The target was ThiS from Shewanella, a small sulfur carrier protein. Its binding site centred on an acidic helical stretch and the loop after it, flanked by strands and loops offering both hydrophobic and polar side chains.

Target sequence: MSEISLSLNGQLIQVPANASLLSMLEDQQITLDSVALVRAGEVVPKSLWALTLCEAGDVIELFGVVAGG

Starting antibody Fv: VH: QVQLVQSGAEVKKPGASVKVSCKASGYTFTDRFMHWVRQAPGQGLEWMGRIFPGEGLTKYAPRLQDRVTMTRDTSTSTVYMELSSLRSEDTAVYYCARLHYSKGGLAYWGQGTTVTVSS VL: DVVMTQSPLSLPVTLGQPASISCKSSQSVVNILGNPLLNWFQQRPGQSPRRLIYEASNRASGVPDRFSGSGSGTDFTLKISRVEAEDVGVYYCMQEGQDPYTFGQGTRLEIK

Here is the predicted structure of the unmutated complex.
Amino acid sequence: MSEISLSLNGQLIQVPANASLLSMLEDQQITLDSVALVRAGEVVPKSLWALTLCEAGDVIELFGVVAGG
Amino acid sequence: QVQLVQSGAEVKKPGASVKVSCKASGYTFTDRFMHWVRQAPGQGLEWMGRIFPGEGLTKYAPRLQDRVTMTRDTSTSTVYMELSSLRSEDTAVYYCARLHYSKGGLAYWGQGTTVTVSS
Amino acid sequence: DVVMTQSPLSLPVTLGQPASISCKSSQSVVNILGNPLLNWFQQRPGQSPRRLIYEASNRASGVPDRFSGSGSGTDFTLKISRVEAEDVGVYYCMQEGQDPYTFGQGTRLEIK
């Protein structure tokens, strides 16, 4: 299976060329309720994670989502 | 509610293959990895691998990767685990399991499928 | 592979008394966010495993508050503050920080 390289929170990772943002996050064992995802400076809503493929050279940042309190 | 329902018990001879099914309901089947874990009689638990049904992506435990194949049928919301070249030490209960949607860990487990390999 | 070592492997306990199970990983089991990906399961005789604790210290839904998890790095502990008869079974730790996922050997809890 071919792999592509992308940056996740500043670390280079290898993911399958056909991986979605959703499958990548779950493969990285990220609790999906706990994060917001920014790709190339723009927020990607959770409803689009399964529909958006990872691309070589992506710069992805995950931010913790904390309820006020 | 999430339900994982597995196929029935199997008896096989050494050298044969077995294919166990796990039908999922209560969630979007294509959006979560399904894991397989087995337990030999009186023994602990061994992770076998996982499949992401939306893309068909698989990762297998290195000890089993030459003999295990995981597939899925999205039209029936079913994953399959096939183990080939069976040996007596493959006698075990085989479980499908899924991570919790929002919190880690294998939260949802099938009822188990007993596979007996005997000559 | 990350080796998960549980102790003790057999744990006879008097009803109403505390119990403690140790799990030690051969290396750190954190995700990219630094969360410890260490889980505890209970398996009662004849049943599928049941998740008790996720991320080292968080109690899963429906798990009684007498169960608690703690630890970080490579050293983790499951505690039962007051053992009840229904707690009989085998307890496993599992790491999901690295492939392959690996389990401890199990700790058999029995009422003496």
């Amino acid at each position: 299976m071919s792999e592509i390289s992308l940056s996740l929170n500043g670390q280079l990772i290898q993911v399958p060329a056909n991986a979605s943002l959703l499958s990548m996050l779950e493969d990285q064992q990220i609790t999906l309720d706990s994060v917001a995802l920014v790709r190339a400076g723009e927020v990607v809503p959770k409803s689009l994670w399964a529909l958006t493929l990872c691309e070589a050279g992506d710069v992805i940042e995950l931010f913790g989502v904390v309820a006020g309190g | 509610q999430v339900q994982l329902v597995q196929s029935g018990a199997e008896v096989k001879k050494p050298g044969a293959s077995v294919k166990v099914s796990c039908k999922a309901s209560g969630y979007t089947f294509t959006d979560r990895f399904m894991h397989w874990v087995r337990q030999a009689p009186g023994q602990g638990l061994e992770w076998m691998g996982r499949i992401f049904p939306g893309e068909g992506l698989t990762k297998y435990a290195p000890r089993l990767q030459d003999r295990v194949t995981m597939t899925r049928d999205t039209s029936t919301s079913t994953v399959y685990m096939e183990l080939s070249s069976l040996r007596s030490e493959d006698t075990a209960v085989y479980y499908c399991a899924r991570l919790h949607y929002s919190k880690g860990g294998l939260a949802y487990w099938g009822q188990g499928t007993t596979v007996t390999v005997s000559s | 592979d990350v080796v998960m070592t549980q102790s003790p492997l057999s744990l006879p306990v008097t009803l109403g008394q505390p119990a403690s199970i140790s799990c030690k990983s051969s290396q750190s089991v954190v995700n990219i966010l630094g969360n410890p990906l260490l889980n505890w399961f209970q398996q009662r005789p004849g049943q599928s495993p049941r998740r008790l604790i996720y991320e080292a210290s968080n109690r899963a839904s429906g798990v009684p508050d007498r169960f608690s998890g703690s630890g970080s790095g490579t050293d983790f502990t499951l505690k039962i503050s007051r053992v009840e008869a229904e707690d009989v079974g085998v307890y496993y730790c599992m790491q999901e920080g690295q492939d392959p996922y690996t389990f401890g050997q199990g700790t058999r809890l029995e009422i003496k």

All structures and binding outcomes here were computed, not measured. HC and LC mark the binder's heavy and light chains, and residues without either label belong to the target. Numbering is sequential along each chain and follows no antibody scheme. The starting design served as the first lead.

## Trial 1: HC 52, LC 32

HC p.Phe52Met/LC p.Ile32Pro replaced a ring resting on Ser23 and a branched side chain against Leu8 and Gln11. The model said these edits weakened the interface. No reliable pose emerged to explain why, though proline may have distorted the LC loop.

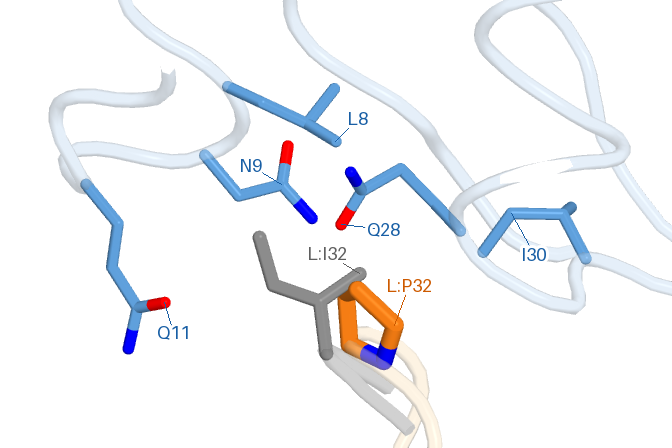
LC p.Ile32Pro is shown near target Leu8 and Gln11, with the old side chain gray, the new one orange and target residues blue. Dashes in these pictures mark polar contacts in a single prediction; some don't hold up in repeat predictions, and the text doesn't count them.

## Trial 2: HC 52, LC 96

HC p.Phe52Arg/LC p.Glu96Ser changed the same ring and a glutamate that grazed Gln29. The prediction: a far better binder, which became the current lead.

In a shifted pose, HC Arg52 formed a salt bridge with Asp27, while HC Arg50 lost its own. LC Ser96 hydrogen-bonded to Gln29 through backbone and side chain. Adding positive charge and removing negative charge probably suited the acidic helix, but neither edit was tested alone.

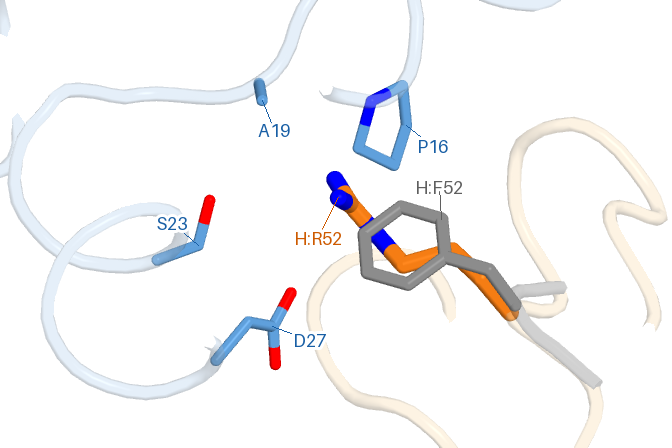
HC p.Phe52Arg is shown near target Ser23 and Asp27, with the old binder laid onto the new pose.

## Trial 3: LC 32, 54

LC p.Ile32Leu/p.Tyr54Ser altered the contact with Leu8 and Gln11 and shortened a framework tyrosine that brushed Thr31. The predicted interaction suffered. Leucine kept both partners, but serine made no lasting contact, so the tyrosine may have supported this edge of the interface.

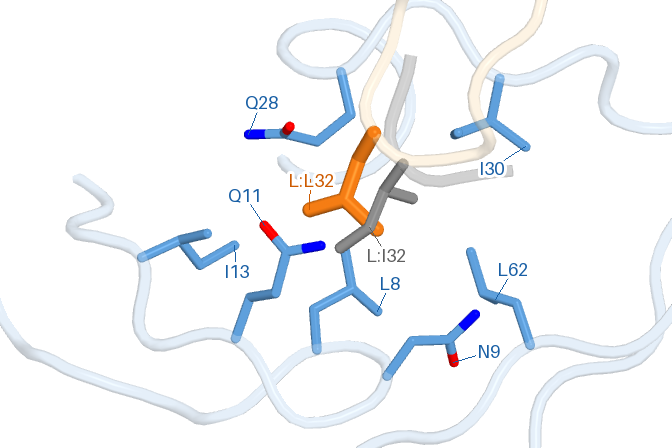
LC p.Ile32Leu is shown beside target Leu8 and Gln11.

## Trial 4: HC 102, LC 31, 101

HC p.Ser102Asp/LC p.Asn31Gly/LC p.Tyr101Phe replaced a serine lightly touching Glu26 and two residues hydrogen-bonded to Gln29. Computed binding trailed that of the current lead.

The pose moved, aspartate and glycine found no steady partners, and phenylalanine only skimmed Gln29. LC Ser96 also lost its backbone bond there. Dismantling this polar network was a likely cost, as was adding an acid near Glu26.

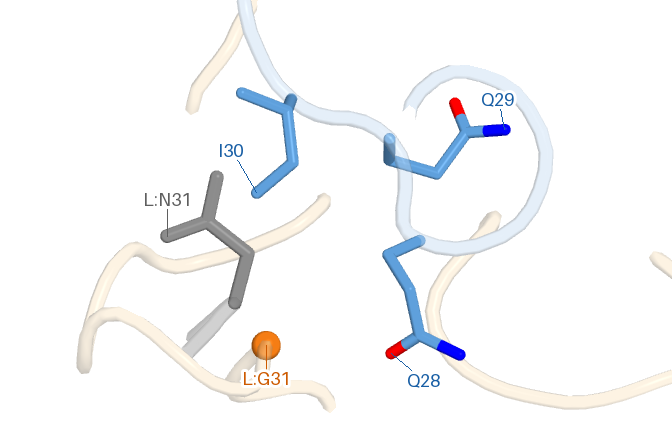
LC p.Asn31Gly is shown with target Gln28, Gln29 and Ile30.

## Trial 5: HC 52, LC 55

HC p.Arg52Lys/LC p.Glu55Lys changed the salt-bridge partner of Asp27 and the hydrogen-bond partner of Thr31. With these edits, the binder was predicted to hold the target far less firmly. Its pose was uncertain. Lysine lacks arginine's broad bonding head and cannot accept hydrogen bonds as glutamate does, so either edit could have hurt.

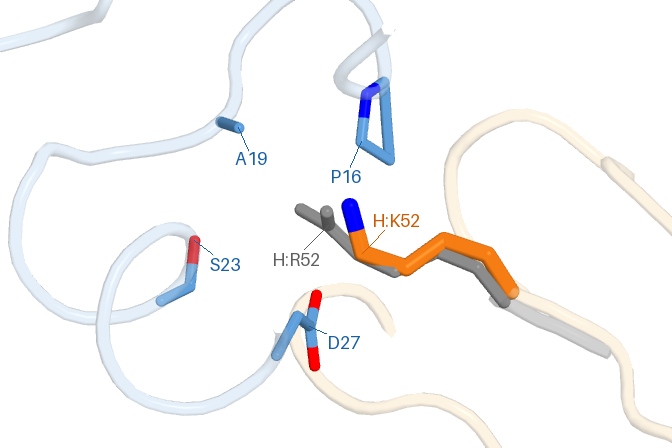
HC p.Arg52Lys is shown near target Ser23 and Asp27, with the variant laid onto the earlier pose.

## Trial 6: HC 32, 33, 100

HC p.Arg32Phe/p.Phe33Tyr/p.His100Gly replaced, respectively, a salt bridge to Glu26, a ring against Asp27 and a ring against Asp27 and Gln29. The variant was modelled as about as good a binder as the current lead, and was not kept.

HC Phe32 still touched Glu26, without the bridge, and HC Gly100 contributed little contact. However, HC Tyr33 hydrogen-bonded to Asp27, and the third HC loop gained backbone bonds to target Leu32 and Asp33. Gains plausibly offset losses.

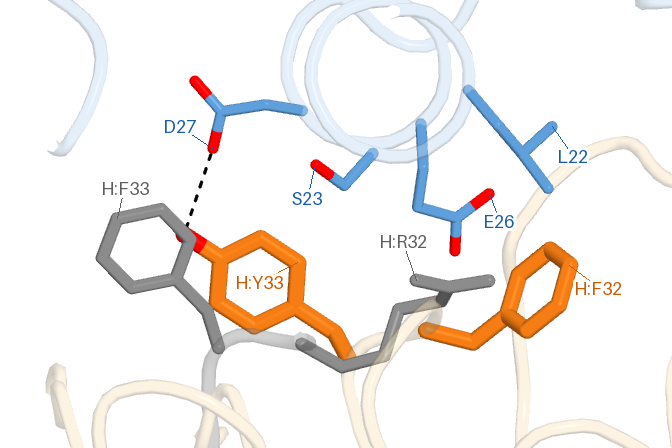
HC p.Arg32Phe/p.Phe33Tyr is shown beside target Glu26 and Asp27.

## Trial 7: LC 33, 58

LC p.Leu33Phe/p.Asn58Asp enlarged a side chain lying against Ile30 and put a charge on one grazing Thr31. According to the model, the interface weakened.

Phenylalanine reached beyond Ile30 to Val35 and Leu62, but aspartate had no stable partner, and LC Glu55 lost its bond to Thr31. The broader hydrophobic contact apparently did not repay that polar loss.

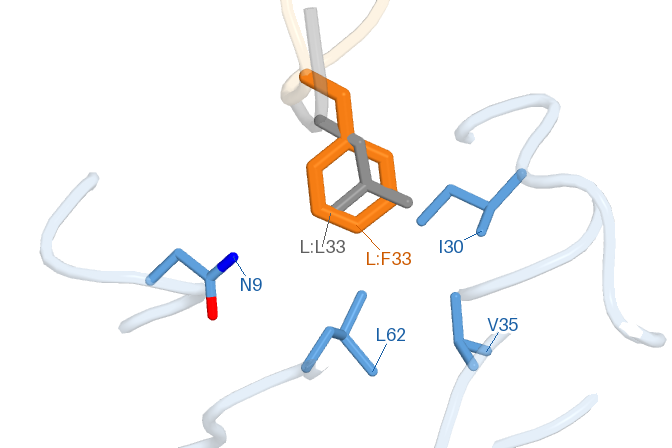
LC p.Leu33Phe is shown with target Ile30, Val35 and Leu62.

## Trial 8: HC 32, LC 32, 101

HC p.Arg32Lys/LC p.Ile32Leu/LC p.Tyr101Trp changed the residues that bridged to Glu26, lay against Leu8 and Gln11, and hydrogen-bonded to Gln29. The computed result: a better binder, carried forward as the current lead.

Lysine kept the bridge, leucine kept its partners, and tryptophan rested against Gln29. HC Leu57 gained contacts with Ser2 and Pro16, and HC His100 bonded to the Asp27 backbone, though LC Leu33 left Ile30. The benefit may have come from this overall resettling.

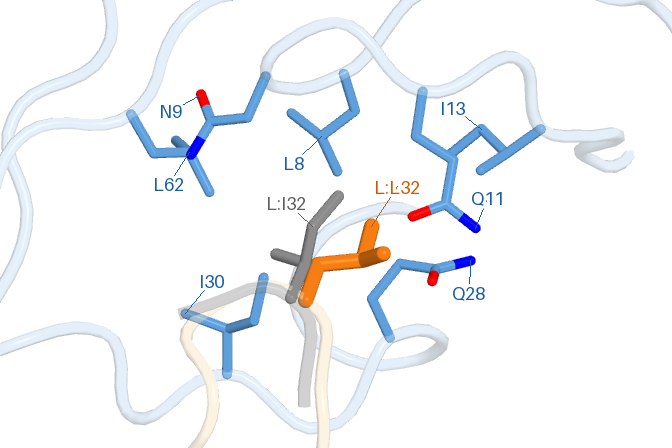
LC p.Ile32Leu is shown among target Leu8, Gln11 and Ile13.

## Trial 9: HC 32, 55, 104

HC p.Lys32Arg/p.Glu55Asn/p.Gly104Val altered the Glu26 bridge, a glutamate against Pro16 and a glycine with no steady contact. The modelled interaction suffered.

Arginine preserved the bridge and valine found no partner. Asparagine touched Met1 instead of Pro16, while HC Leu57 lost Ser2 and Glu3, suggesting a poorer seat for the second HC loop.

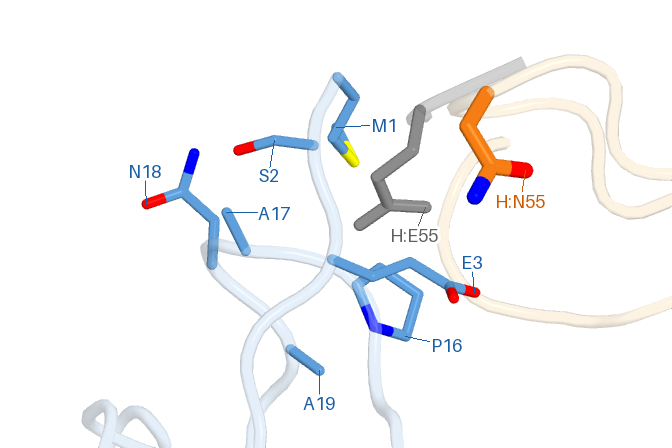
HC p.Glu55Asn is shown with target Met1, Pro16 and Asn18.

## Trial 10: HC 100, 101, LC 32

In HC p.His100Leu/HC p.Tyr101Asp/LC p.Leu32Ile, the outgoing histidine and tyrosine both touched Gln29 and bonded to the backbones of Asp27 and Gln29, respectively. The LC leucine lay against Leu8 and Gln11. Predicted binding surpassed that of the current lead, and this variant replaced it.

HC Leu100 spread across Glu26, Asp27 and Gln29, LC Ile32 kept the same neighbours, and HC Glu55 gained hydrogen bonds to Asn18. Yet HC Asp101 sat near the like-charged Glu26, and HC Arg52 lost its Asp27 bridge. A better overall fit presumably outweighed these costs.

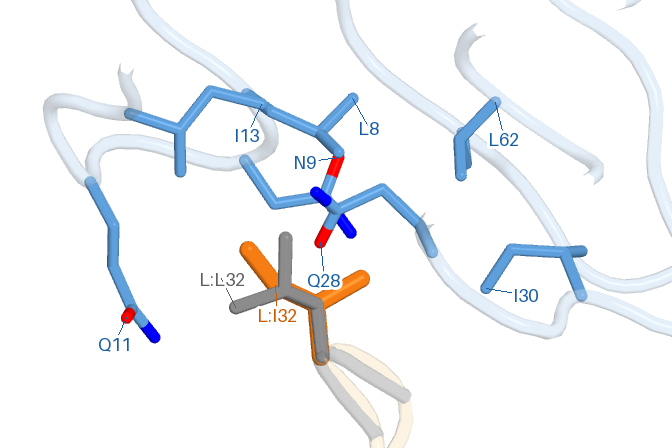
LC p.Leu32Ile is shown beside target Leu8 and Gln11.

## Trial 11: HC 55, 100, 104

HC p.Glu55Asn/p.Leu100His/p.Gly104Val replaced the partner of Pro16 and Asn18, the leucine spanning Glu26, Asp27 and Gln29, and an unengaged glycine. With these edits, the binder was expected to hold the target much less firmly.

The pose changed, asparagine moved to Met1, and histidine made no lasting contact. Valine reached Gln29 and HC Lys103 bridged to Asp33, but these gains seemingly could not replace the lost anchors.

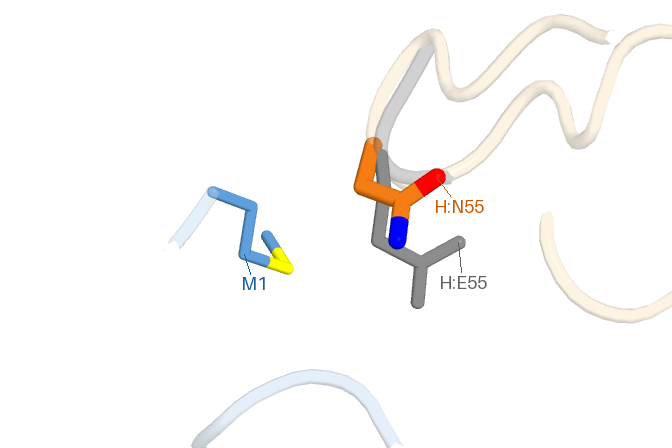
HC p.Glu55Asn is shown near target Met1, with the old binder laid onto the new pose.

## Trial 12: HC 32, 100, 102

HC p.Lys32Arg/p.Leu100Asn/p.Ser102Asp changed residues that met Glu26 through a salt bridge, packing and a backbone hydrogen bond, respectively. The variant was predicted to be a far worse binder than the current lead.

Arginine retained the bridge. Asparagine bonded to the Glu26 backbone but gave up Asp27 and Gln29, and aspartate disengaged. The pose shifted, taking HC Phe33 and HC Arg52 off Pro16. Lost packing and charge repulsion probably both contributed.

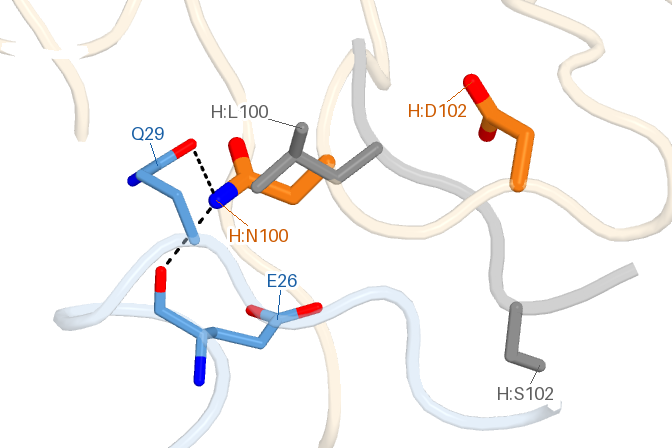
HC p.Leu100Asn/p.Ser102Asp is shown near target Glu26 and Gln29, with the old binder laid onto the new pose.

## Trial 13: HC 52, LC 96

HC p.Arg52Gln/LC p.Ser96Gly removed an arginine that touched Pro16 and Ala19 and bonded to Ser23, along with a serine bonded to Gln29. The model said the interface weakened greatly. No dependable pose resulted, but glutamine's shorter, uncharged side chain and glycine's missing hydroxyl were both plausible causes.

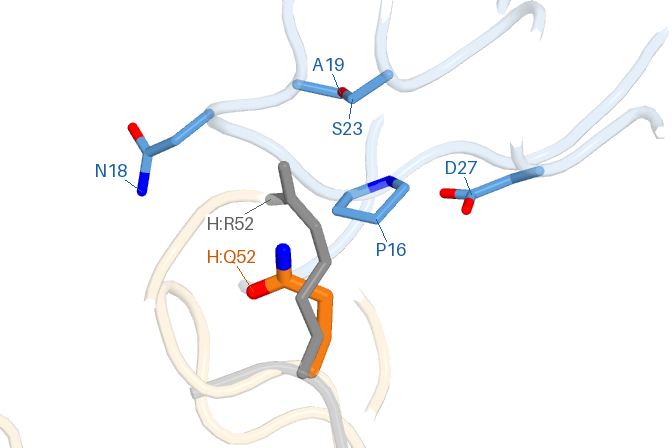
HC p.Arg52Gln is shown near target Pro16, Ala19 and Ser23, with the variant laid onto the earlier pose.

## Trial 14: HC 32, 57, LC 32

HC p.Lys32Asp/HC p.Leu57Ile/LC p.Ile32Arg changed the Glu26 bridge, a contact with Glu3 and Pro16, and the contact with Leu8 and Gln11. The prediction: a much worse binder. The pose was unresolved, but aspartate could have repelled Glu26, and charged arginine may have fitted poorly against hydrophobic Leu8.

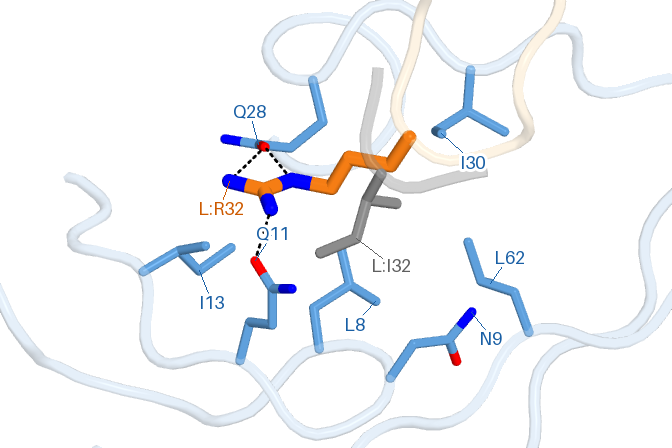
LC p.Ile32Arg is shown among target Leu8, Gln11 and Ile30.

## Trial 15: HC 32, 100, 102

HC p.Lys32Phe/p.Leu100Gly/p.Ser102Asp replaced three partners of Glu26 that between them also touched target Asp27, Gln29 and Leu32. The computed interaction suffered greatly.

In an altered pose, phenylalanine merely brushed Glu26, glycine had no steady contact, and the aspartate's backbone bonded to Thr31. The same phenylalanine and glycine had been tolerated in trial 6, so the aspartate or the different surroundings, including the absence of HC Tyr33, probably mattered.

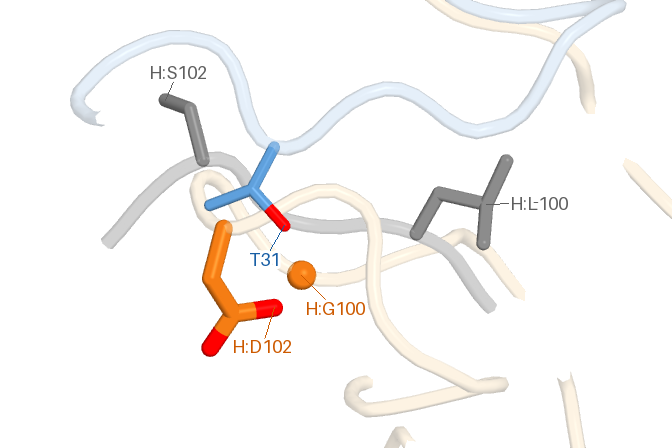
HC p.Leu100Gly/p.Ser102Asp is shown near target Thr31, with the old binder laid onto the new pose.

## What the predictions favored

The best design was the trial 10 variant, which accumulated the edits of trials 2, 8 and 10. It had a confidently modelled interface and was predicted to bind far better than the start. Its net changes were HC p.Arg32Lys/p.Phe52Arg/p.His100Leu/p.Tyr101Asp and LC p.Glu96Ser/p.Tyr101Trp.

Final design: VH: QVQLVQSGAEVKKPGASVKVSCKASGYTFTDKFMHWVRQAPGQGLEWMGRIRPGEGLTKYAPRLQDRVTMTRDTSTSTVYMELSSLRSEDTAVYYCARLLDSKGGLAYWGQGTTVTVSS VL: DVVMTQSPLSLPVTLGQPASISCKSSQSVVNILGNPLLNWFQQRPGQSPRRLIYEASNRASGVPDRFSGSGSGTDFTLKISRVEAEDVGVYYCMQSGQDPWTFGQGTRLEIK

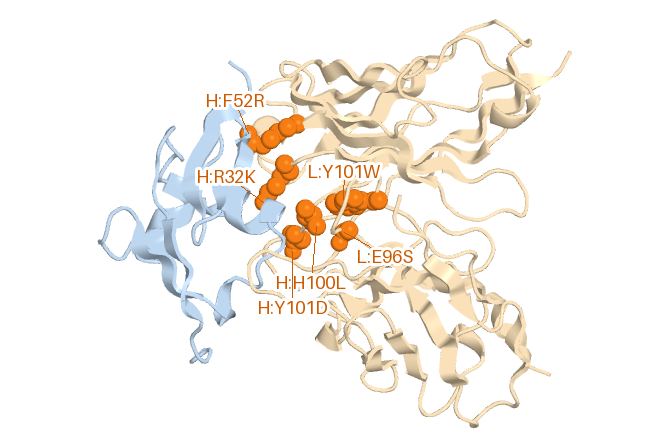
The final complex is shown with the target pale blue, the binder pale orange and side chains that differ from the start as orange spheres.

Because edits came in groups, preferences at single positions remain inferences. Along the acidic helix, the predictions favored lysine at HC 32 to pair with Glu26, leucine at HC 100 for packing, and small, neutral serine at HC 102. Around Pro16, they favored arginine at HC 52, reaching Ser23, and glutamate at HC 55, bonding to Asn18. On the other chain, they favored hydrogen bonds from LC Asn31 and LC Ser96 to Gln29 and from LC Glu55 to Thr31, with isoleucine or leucine at LC 32 against Leu8.

The predictions argued against replacing HC Arg52, placing aspartate at HC 32 or HC 102, putting proline or arginine at LC 32, and stripping Gln29 or Thr31 of their polar partners.